Mutations in a minibinder against a Pelagibacterium response regulator

The target is a response regulator from Pelagibacterium, possibly a single domain of the protein.

Target sequence: MNVHYLPADAPILIIDDEFLVLWMLQDELQRLGFRSIHTASNVDSSLALVNDREFSFAFLDVNLGEQKSFPIAKVLQERGIPFAFVTGYGRAGLEGKFEETAVLHKPVSRAAIDEVVAIAH

Starting binder sequence: SPSSREPLTPEIIERIARRAEEVVRELAPRSPLAPEIRRAYRELVEALGKPKKLPFSEETVKAALEMVRDSGDSGLLLRLLREMVELLRREAAQ

Structure prediction before any mutation:
């Protein structure tokens, strides 16, 4: 995976419907020095967030309850916003879509997060 | 994520409590937060028996505990235990 170097105030989006997953990602990003971290847990609130502001990177769970996060991923792709999927099912859960997008396997490790984002300089 | 909420069974409660205890035993003894950590652990054990379903997957809990253990950060352990207690109590109140 390629590391994205971002300033500390770069807005990062995390989308997952499991609170502890949001907590783990947010805690590691804060430890790395990121100060603008935004979360959503369903498709509608996620779309509202991405329509309301720009993000520098996103972490997306593949499944949000019974829905796939693909509508959100499509918007991010269209806007050129880099993102990674976070999934317990690996690339199989992507159904042959998004083959060039990074995938982090649940349970997500600190090392895996650090492989996709870092503070600039 | 999909169906991460599962029915509580005695076996699931025991596995979570045992894994949390192992991390507490590893990180608390050298920490100035040891009393708070041990209290949060006791609250966790009590809270695990309250709801009918977990507000988190067992897999996610194990991953969070491993992340904390690997960090060596006893303050992070205390935060995790307290968050789990809060989630369990909130679930039980519904």
């Amino acid at each position: 995976m390629n590391v994205h170097y971002l300033p500390a105030d770069a807005p990062i989006l995390i989308i997952d419907d499991e609170f502890l997953v949001l907590w783990m990602l947010q805690d590691e990003l804060q430890r790395l020095g990121f100060r603008s971290i935004h979360t959503a847990s369903n498709v509608d609130s996620s779309l509202a967030l991405v329509n309301d502001r720009e993000f520098s990177f996103a972490f997306l769970d593949v499944n949000l309850g019974e829905q796939k996060s693909f509508p959100i991923a499509k918007v991010l792709q269209e806007r050129g916003i880099p993102f990674a999927f976070v999934t317990g099912y690996g690339r199989a859960g992507l159904e042959g879509k998004f083959e060039e997008t990074a995938v982090l396997h649940k349970p997500v490790s600190r090392a895996a997060i650090d492989e996709v984002v870092a503070i600039a300089h | 994520s999909p169906s991460s909420r599962e029915p509580l069974t005695p076996e699931i409660i025991e596995r979570i409590a045992r894994r949390a205890e192992e991390v507490v035993r590893e990180l608390a003894p050298r920490s100035p937060l040891a009393p708070e950590i041990r209290r949060a652990y006791r609250e966790l054990v009590e809270a695990l028996g309250k709801p009918k379903k977990l507000p988190f997957s067992e897999e996610t809990v194990k991953a969070a505990l491993e992340m904390v253990r690997d960090s060596g950060d006893s303050g992070l352990l205390l935060r995790l235990l307290r968050e789990m207690v809060e989630l369990l109590r909130r679930e039980a109140a519904q």

All structures and binding outcomes here are computed predictions, and none has been tested by experiment.

With glutamine in place of its Glu83, the binder is predicted to bind about as strongly as before. The mutation removes a negative charge from the fourth helix, but neither version settles into a reliable pose on the target. The starting sequence remains the working design.

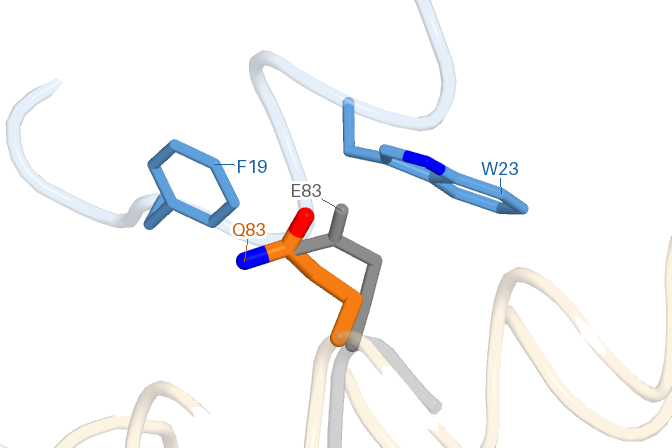
Glutamine in place of binder Glu83 near target Phe19 and Trp23, with the old side chain gray, the new one orange and target residues blue. Throughout, dashed lines are the polar contacts of just the one model drawn; the description keeps to bonds found in a majority of the models.

With arginine in place of Glu83, the predicted interaction is essentially unaffected. The arginine lies against target Trp23, whereas the glutamate has no dependable placement. That contact brings no clear gain, and the mutation is not kept.

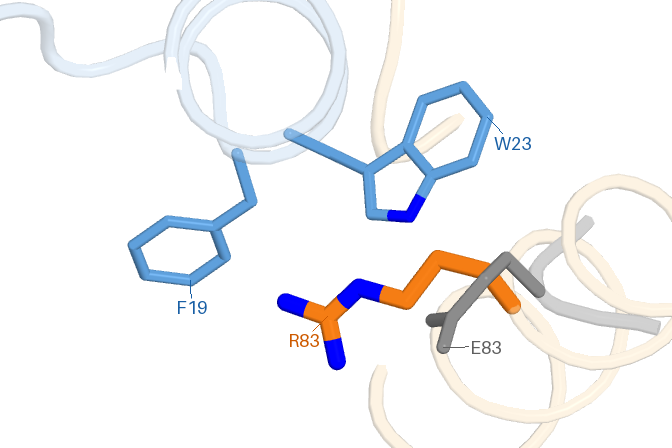
Arginine in place of binder Glu83, with target Phe19 and Trp23.

The mutant with glutamine in place of Leu80 shows poorer predicted binding. It puts a polar amide where the fourth helix has a hydrophobic side chain. The pose is uncertain both before and after, so no particular contact explains the decline. Leu80 stays.

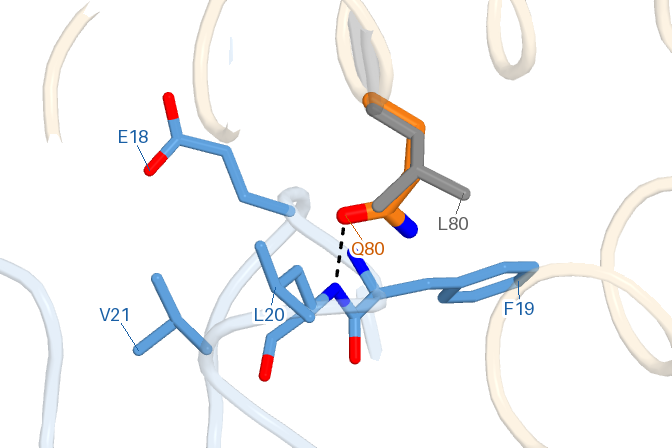
Glutamine in place of binder Leu80, with target Glu18, Phe19, Leu20 and Val21 and the old binder laid onto the new pose.

Following substitution of proline in place of Ser1, the binder is expected to bind about as well as before. The proline, in the loop that begins the chain, only grazes target Gly65, while the serine has no settled position on the target. The working design is unchanged.

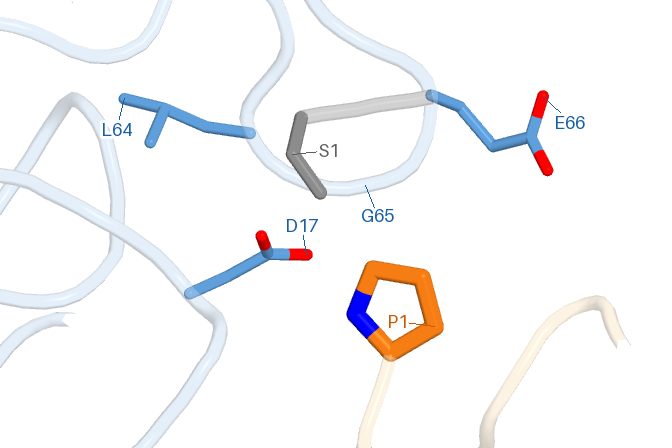
Proline in place of binder Ser1, with target Asp17, Leu64, Gly65 and Glu66 and the old binder laid onto the new pose.

With glycine in place of Ala64, the modelled interaction is disfavoured. Neither version docks convincingly, so contacts offer no explanation. Glycine generally destabilizes helices and may loosen the binder's third helix here. Alanine is retained.

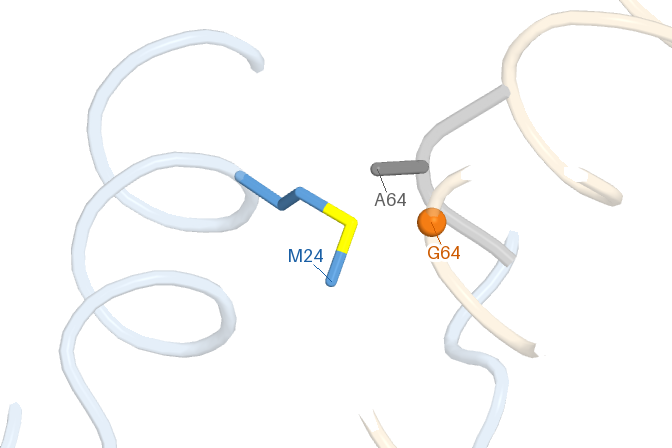
Glycine in place of binder Ala64, with target Met24.

The mutant with phenylalanine in place of Leu76 shows far better predicted binding. The binder now takes up a defined pose, with the new ring on its fourth helix resting against target Trp23, Asp27 and Arg110. A broad aromatic ring suits the flat indole of tryptophan and the long side chain of arginine, and it probably anchors the binder in a way leucine cannot. This mutant becomes the working design.

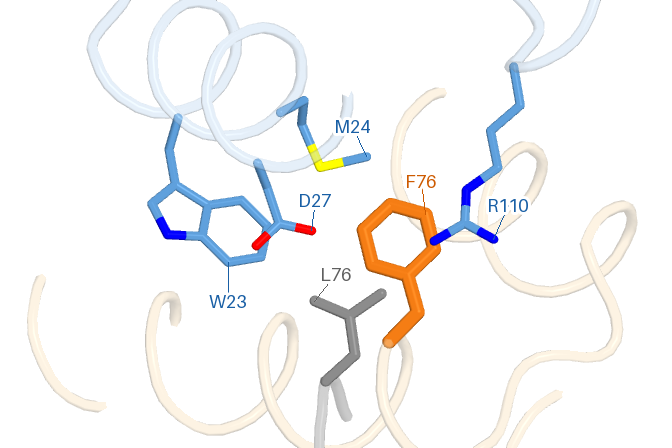
Phenylalanine in place of binder Leu76, with target Trp23, Met24, Asp27 and Arg110.

With histidine in place of Phe56, the binder is predicted to bind much more weakly. In the working design, this loop phenylalanine presses against target Leu20, and with histidine the pose becomes unreliable. The smaller, more polar ring is probably a poor partner for leucine. Phe56 is kept.

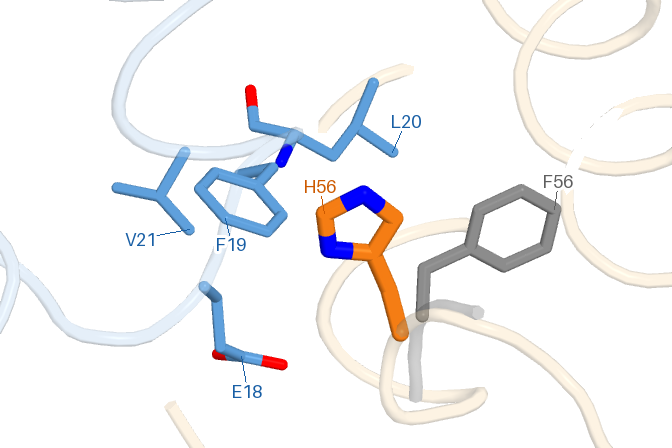
Histidine in place of binder Phe56, with target Glu18, Phe19, Leu20 and Val21 and the mutant laid onto the earlier design's pose.

With alanine in place of Val61, the computed interaction is about the same. Either side chain on the third helix only brushes target Leu20. The neighbouring binder residue Thr60 gains a contact with target Glu18, but without a clear benefit, and the working design keeps valine.

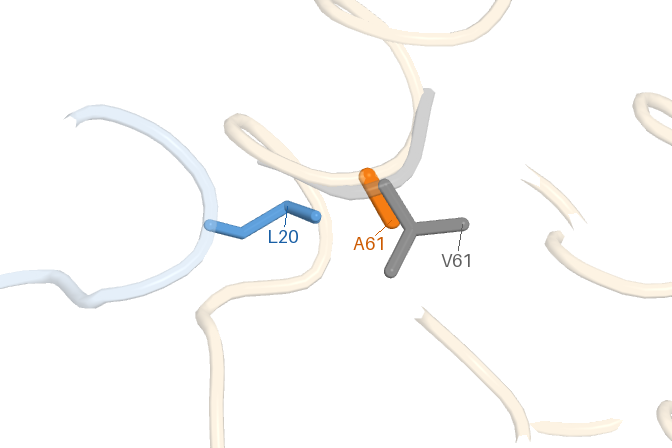
Alanine in place of binder Val61, with target Leu20.

The mutant with phenylalanine in place of Met67 shows much poorer predicted binding. The methionine reaches from the third helix to target Met24 and Arg110, whereas the mutant has no dependable pose. Both side chains are hydrophobic, so shape is the likely difference: a flexible chain can bend into a space that a rigid ring may not fit. Met67 stays.

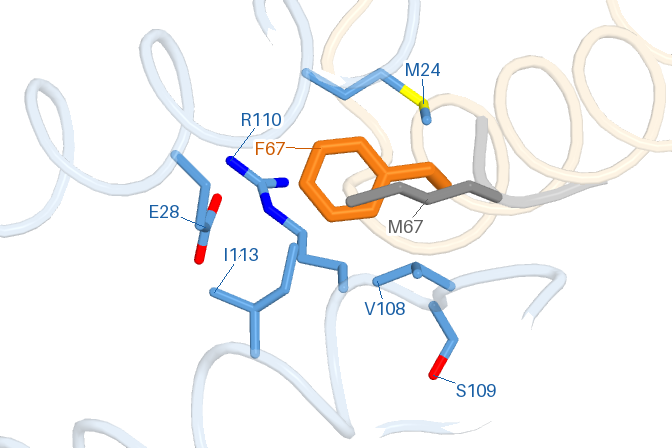
Phenylalanine in place of binder Met67, with target Met24, Glu28, Val108, Ser109, Arg110 and Ile113.

Following substitution of aspartate in place of Ser71, the binder is expected to bind far more weakly. The serine, on the third helix, sits against target Arg110. Aspartate might seem a natural partner for arginine, yet it makes no lasting target contact, and binder Phe76 also loses its contact with Arg110. The larger, charged group appears to disturb the packing there, and the mutation is dropped.

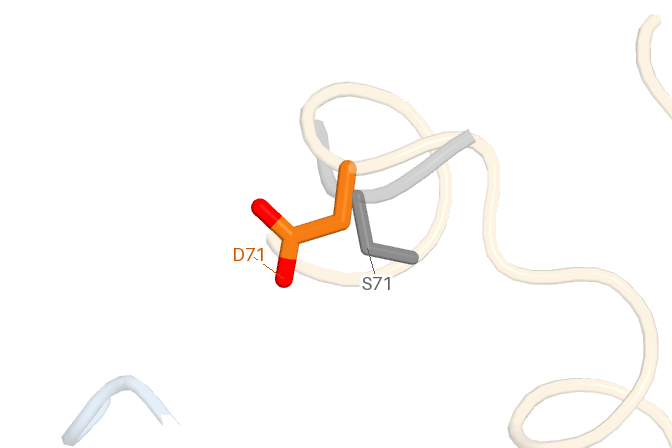
Aspartate in place of binder Ser71, with the old binder laid onto the new pose and no target residue close enough to be drawn.

With alanine in place of Leu80, the predicted interaction is strongly disfavoured. The leucine lies against target Trp23, and trimming it to a methyl group leaves the binder without a reliable pose. Together with the earlier glutamine result, this suggests that the position needs both size and hydrophobic character. Leucine is retained.

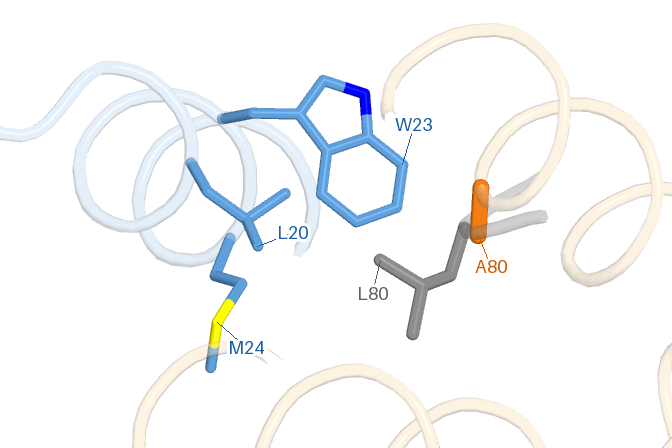
Alanine in place of binder Leu80, with target Leu20, Trp23 and Met24.

The mutant with asparagine in place of Arg79 shows much poorer modelled binding. The arginine, on the fourth helix, lies along target Trp23 and forms a salt bridge with target Asp27, despite the like charge of target Arg110 nearby. Asparagine is short and neutral, and probably cannot replace either interaction. The pose becomes uncertain, and Arg79 stays.

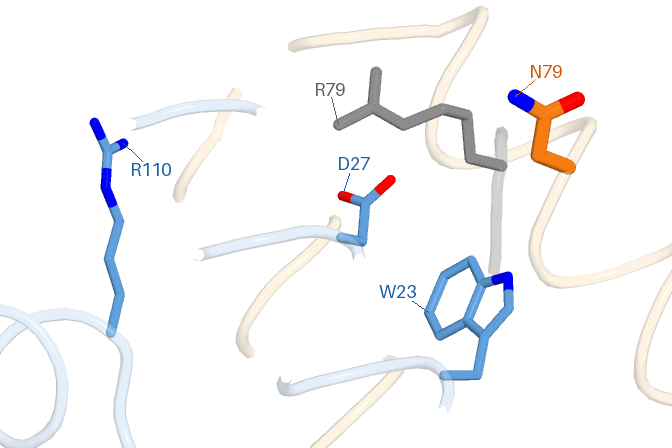
Asparagine in place of binder Arg79, with target Trp23, Asp27 and Arg110.

With isoleucine in place of Phe56, the binder is predicted to bind much more weakly. The defined pose, in which phenylalanine meets target Leu20, is again lost. Since both hydrophobic isoleucine and aromatic histidine fall short, the site seems to need a ring that is large as well as nonpolar. The working design keeps Phe56.

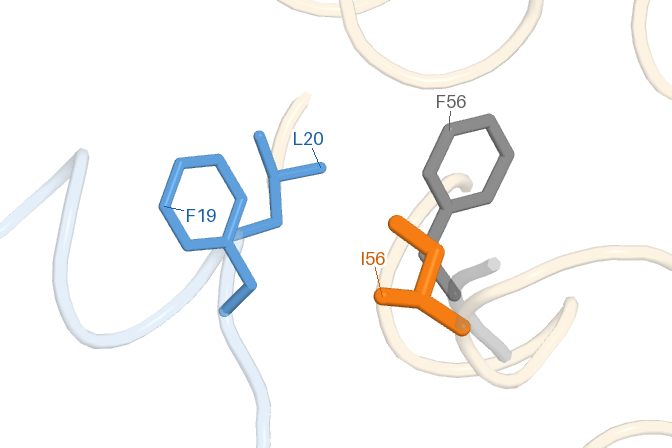
Isoleucine in place of binder Phe56, with target Phe19 and Leu20.

With lysine in place of Glu83, the predicted interaction is favoured. Both residues rest on target Trp23, and binder Thr60 gains a contact with target Glu18. That contact also appeared with alanine at position 61 without a clear benefit, so a likelier reason is that lysine suits the indole better than a carboxylate does. Glutamine and arginine made no difference here, but they were tried before Phe76 established a pose. The lysine mutant becomes the working design.

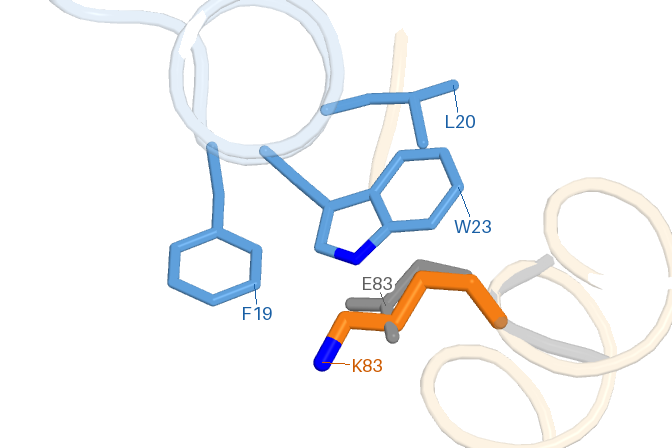
Lysine in place of binder Glu83, with target Phe19, Leu20 and Trp23.

The mutant with alanine in place of Val61, now made alongside Lys83, shows better predicted binding. Position 61 still only skims target Leu20, but binder Glu66 gains a contact with target Pro107. The smaller side chain may let the third helix settle slightly differently, although the contacts do not show why this helps only in the lysine background. Ala61 joins the working design.

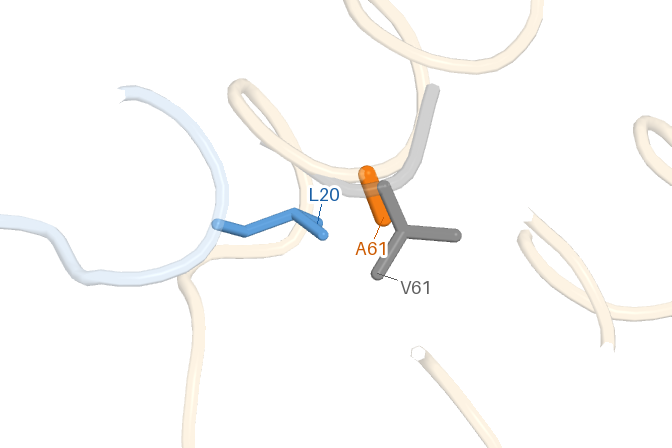
Alanine in place of binder Val61 in the Lys83 background, with target Leu20.

Following substitution of histidine in place of Arg79, the binder is expected to bind far more weakly. Histidine still touches target Trp23 and adds a hydrogen bond to it, while binder Ser1 gains a backbone hydrogen bond to target Asp17. However, the salt bridge to target Asp27 disappears, and binder Glu66, Met67 and Ser71 lose their contacts with target Pro107, Val108 and Arg110, respectively. As with asparagine, the reach and charge of arginine seem to be what is missing. Arg79 is kept.

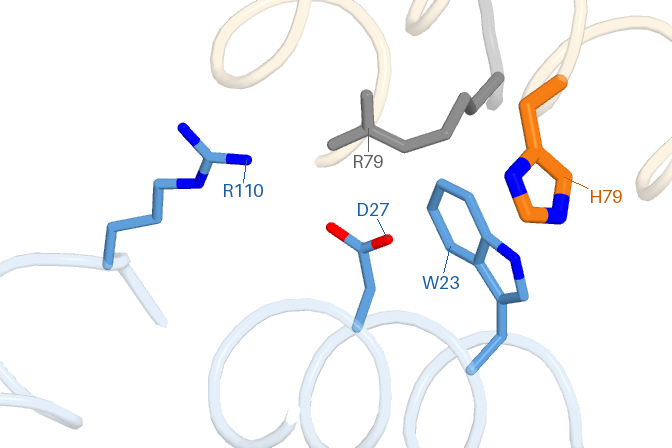
Histidine in place of binder Arg79, with target Trp23, Asp27 and Arg110.

With methionine in place of Lys83, the modelled interaction is favoured. Lysine rests on target Trp23 alone, whereas methionine also reaches target Phe19. A flexible, nonpolar side chain plausibly suits this aromatic patch better than one with a charged tip. Met83 is carried into the working design.

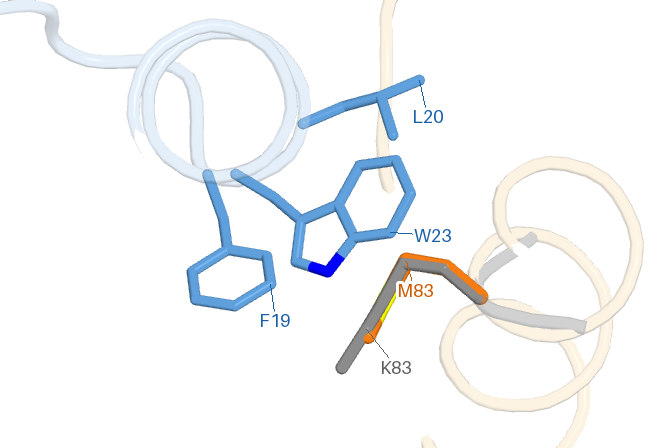
Methionine in place of binder Lys83, with target Phe19, Leu20 and Trp23.

The mutant with tyrosine in place of Phe76 shows much poorer predicted binding. Phenylalanine at this stage contacts target Trp23, Met24, Asp27 and Arg110. Tyrosine gives up Met24, extends to target Glu28 and Arg31, and forms a hydrogen bond with Glu28. Binder Met67 also picks up Glu28, but it and binder Asp73 lose contact with target Arg110, and binder Glu66 leaves target Pro107. The hydroxyl appears to shift the binder toward a polar partner at the expense of established packing. Phe76 stays.

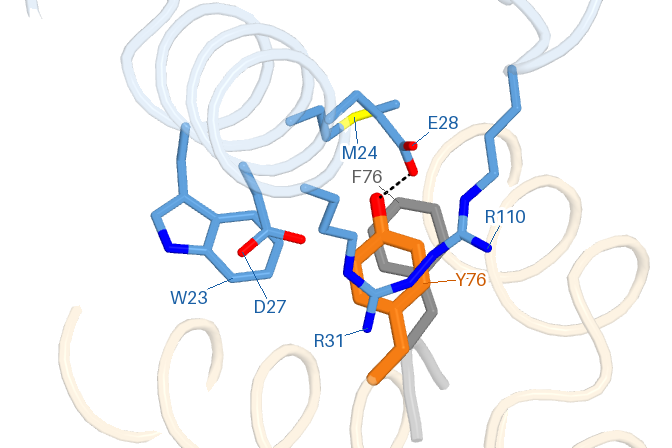
Tyrosine in place of binder Phe76, with target Trp23, Met24, Asp27, Glu28, Arg31 and Arg110.

The best design overall carries alanine in place of Val61, phenylalanine in place of Leu76 and methionine in place of Glu83. It has a confidently modelled interface and is predicted to bind far better than the starting design.

Final binder sequence: SPSSREPLTPEIIERIARRAEEVVRELAPRSPLAPEIRRAYRELVEALGKPKKLPFSEETAKAALEMVRDSGDSGFLLRLLRMMVELLRREAAQ

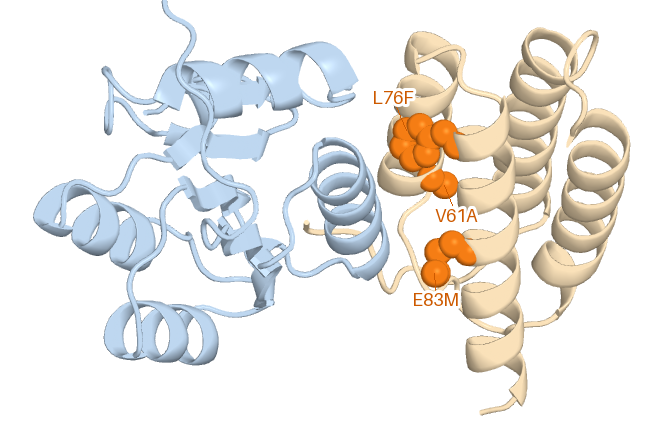
The whole final complex, with the target pale blue, the binder pale orange and the side chains that differ from the start as orange spheres.

The predictions favour a binder that covers the target's helical patch of Phe19, Leu20, Trp23 and Met24 with well-fitted hydrophobic side chains. Phenylalanine at binder position 76 brings the largest predicted gain and links this patch to target Arg110. Around target Trp23, the models prefer leucine at binder position 80, methionine at 83 and arginine at 79, which also pairs with target Asp27. Target Leu20 is best served by phenylalanine at binder position 56. On the third helix, flexible Met67 spans target Met24, Val108 and Arg110, small Ser71 fits beside Arg110, and alanine is favoured at 64 and, depending on the background, at 61.

Other contacts in the final model are less well tested. Binder Asp73 forms a salt bridge with target Arg110, binder Leu87 meets target Phe19, and binder Ala63 and Glu66 rest on target Pro107. Binder Ser57 and Thr60 form hydrogen bonds with target Glu18, and binder Ser1 does so with target Asp17, Glu18, Asp61 and Asn63.

The predictions argue against shrinking the side chains at binder positions 56 and 80 or making them polar, and against a rigid ring at 67, aspartate at 71 or glycine at 64. They also disfavour a shorter, neutral residue at 79 and a hydroxyl on the ring at 76. In both of those places, a new hydrogen bond fails to make up for lost contacts along the target's Pro107 to Arg110 stretch.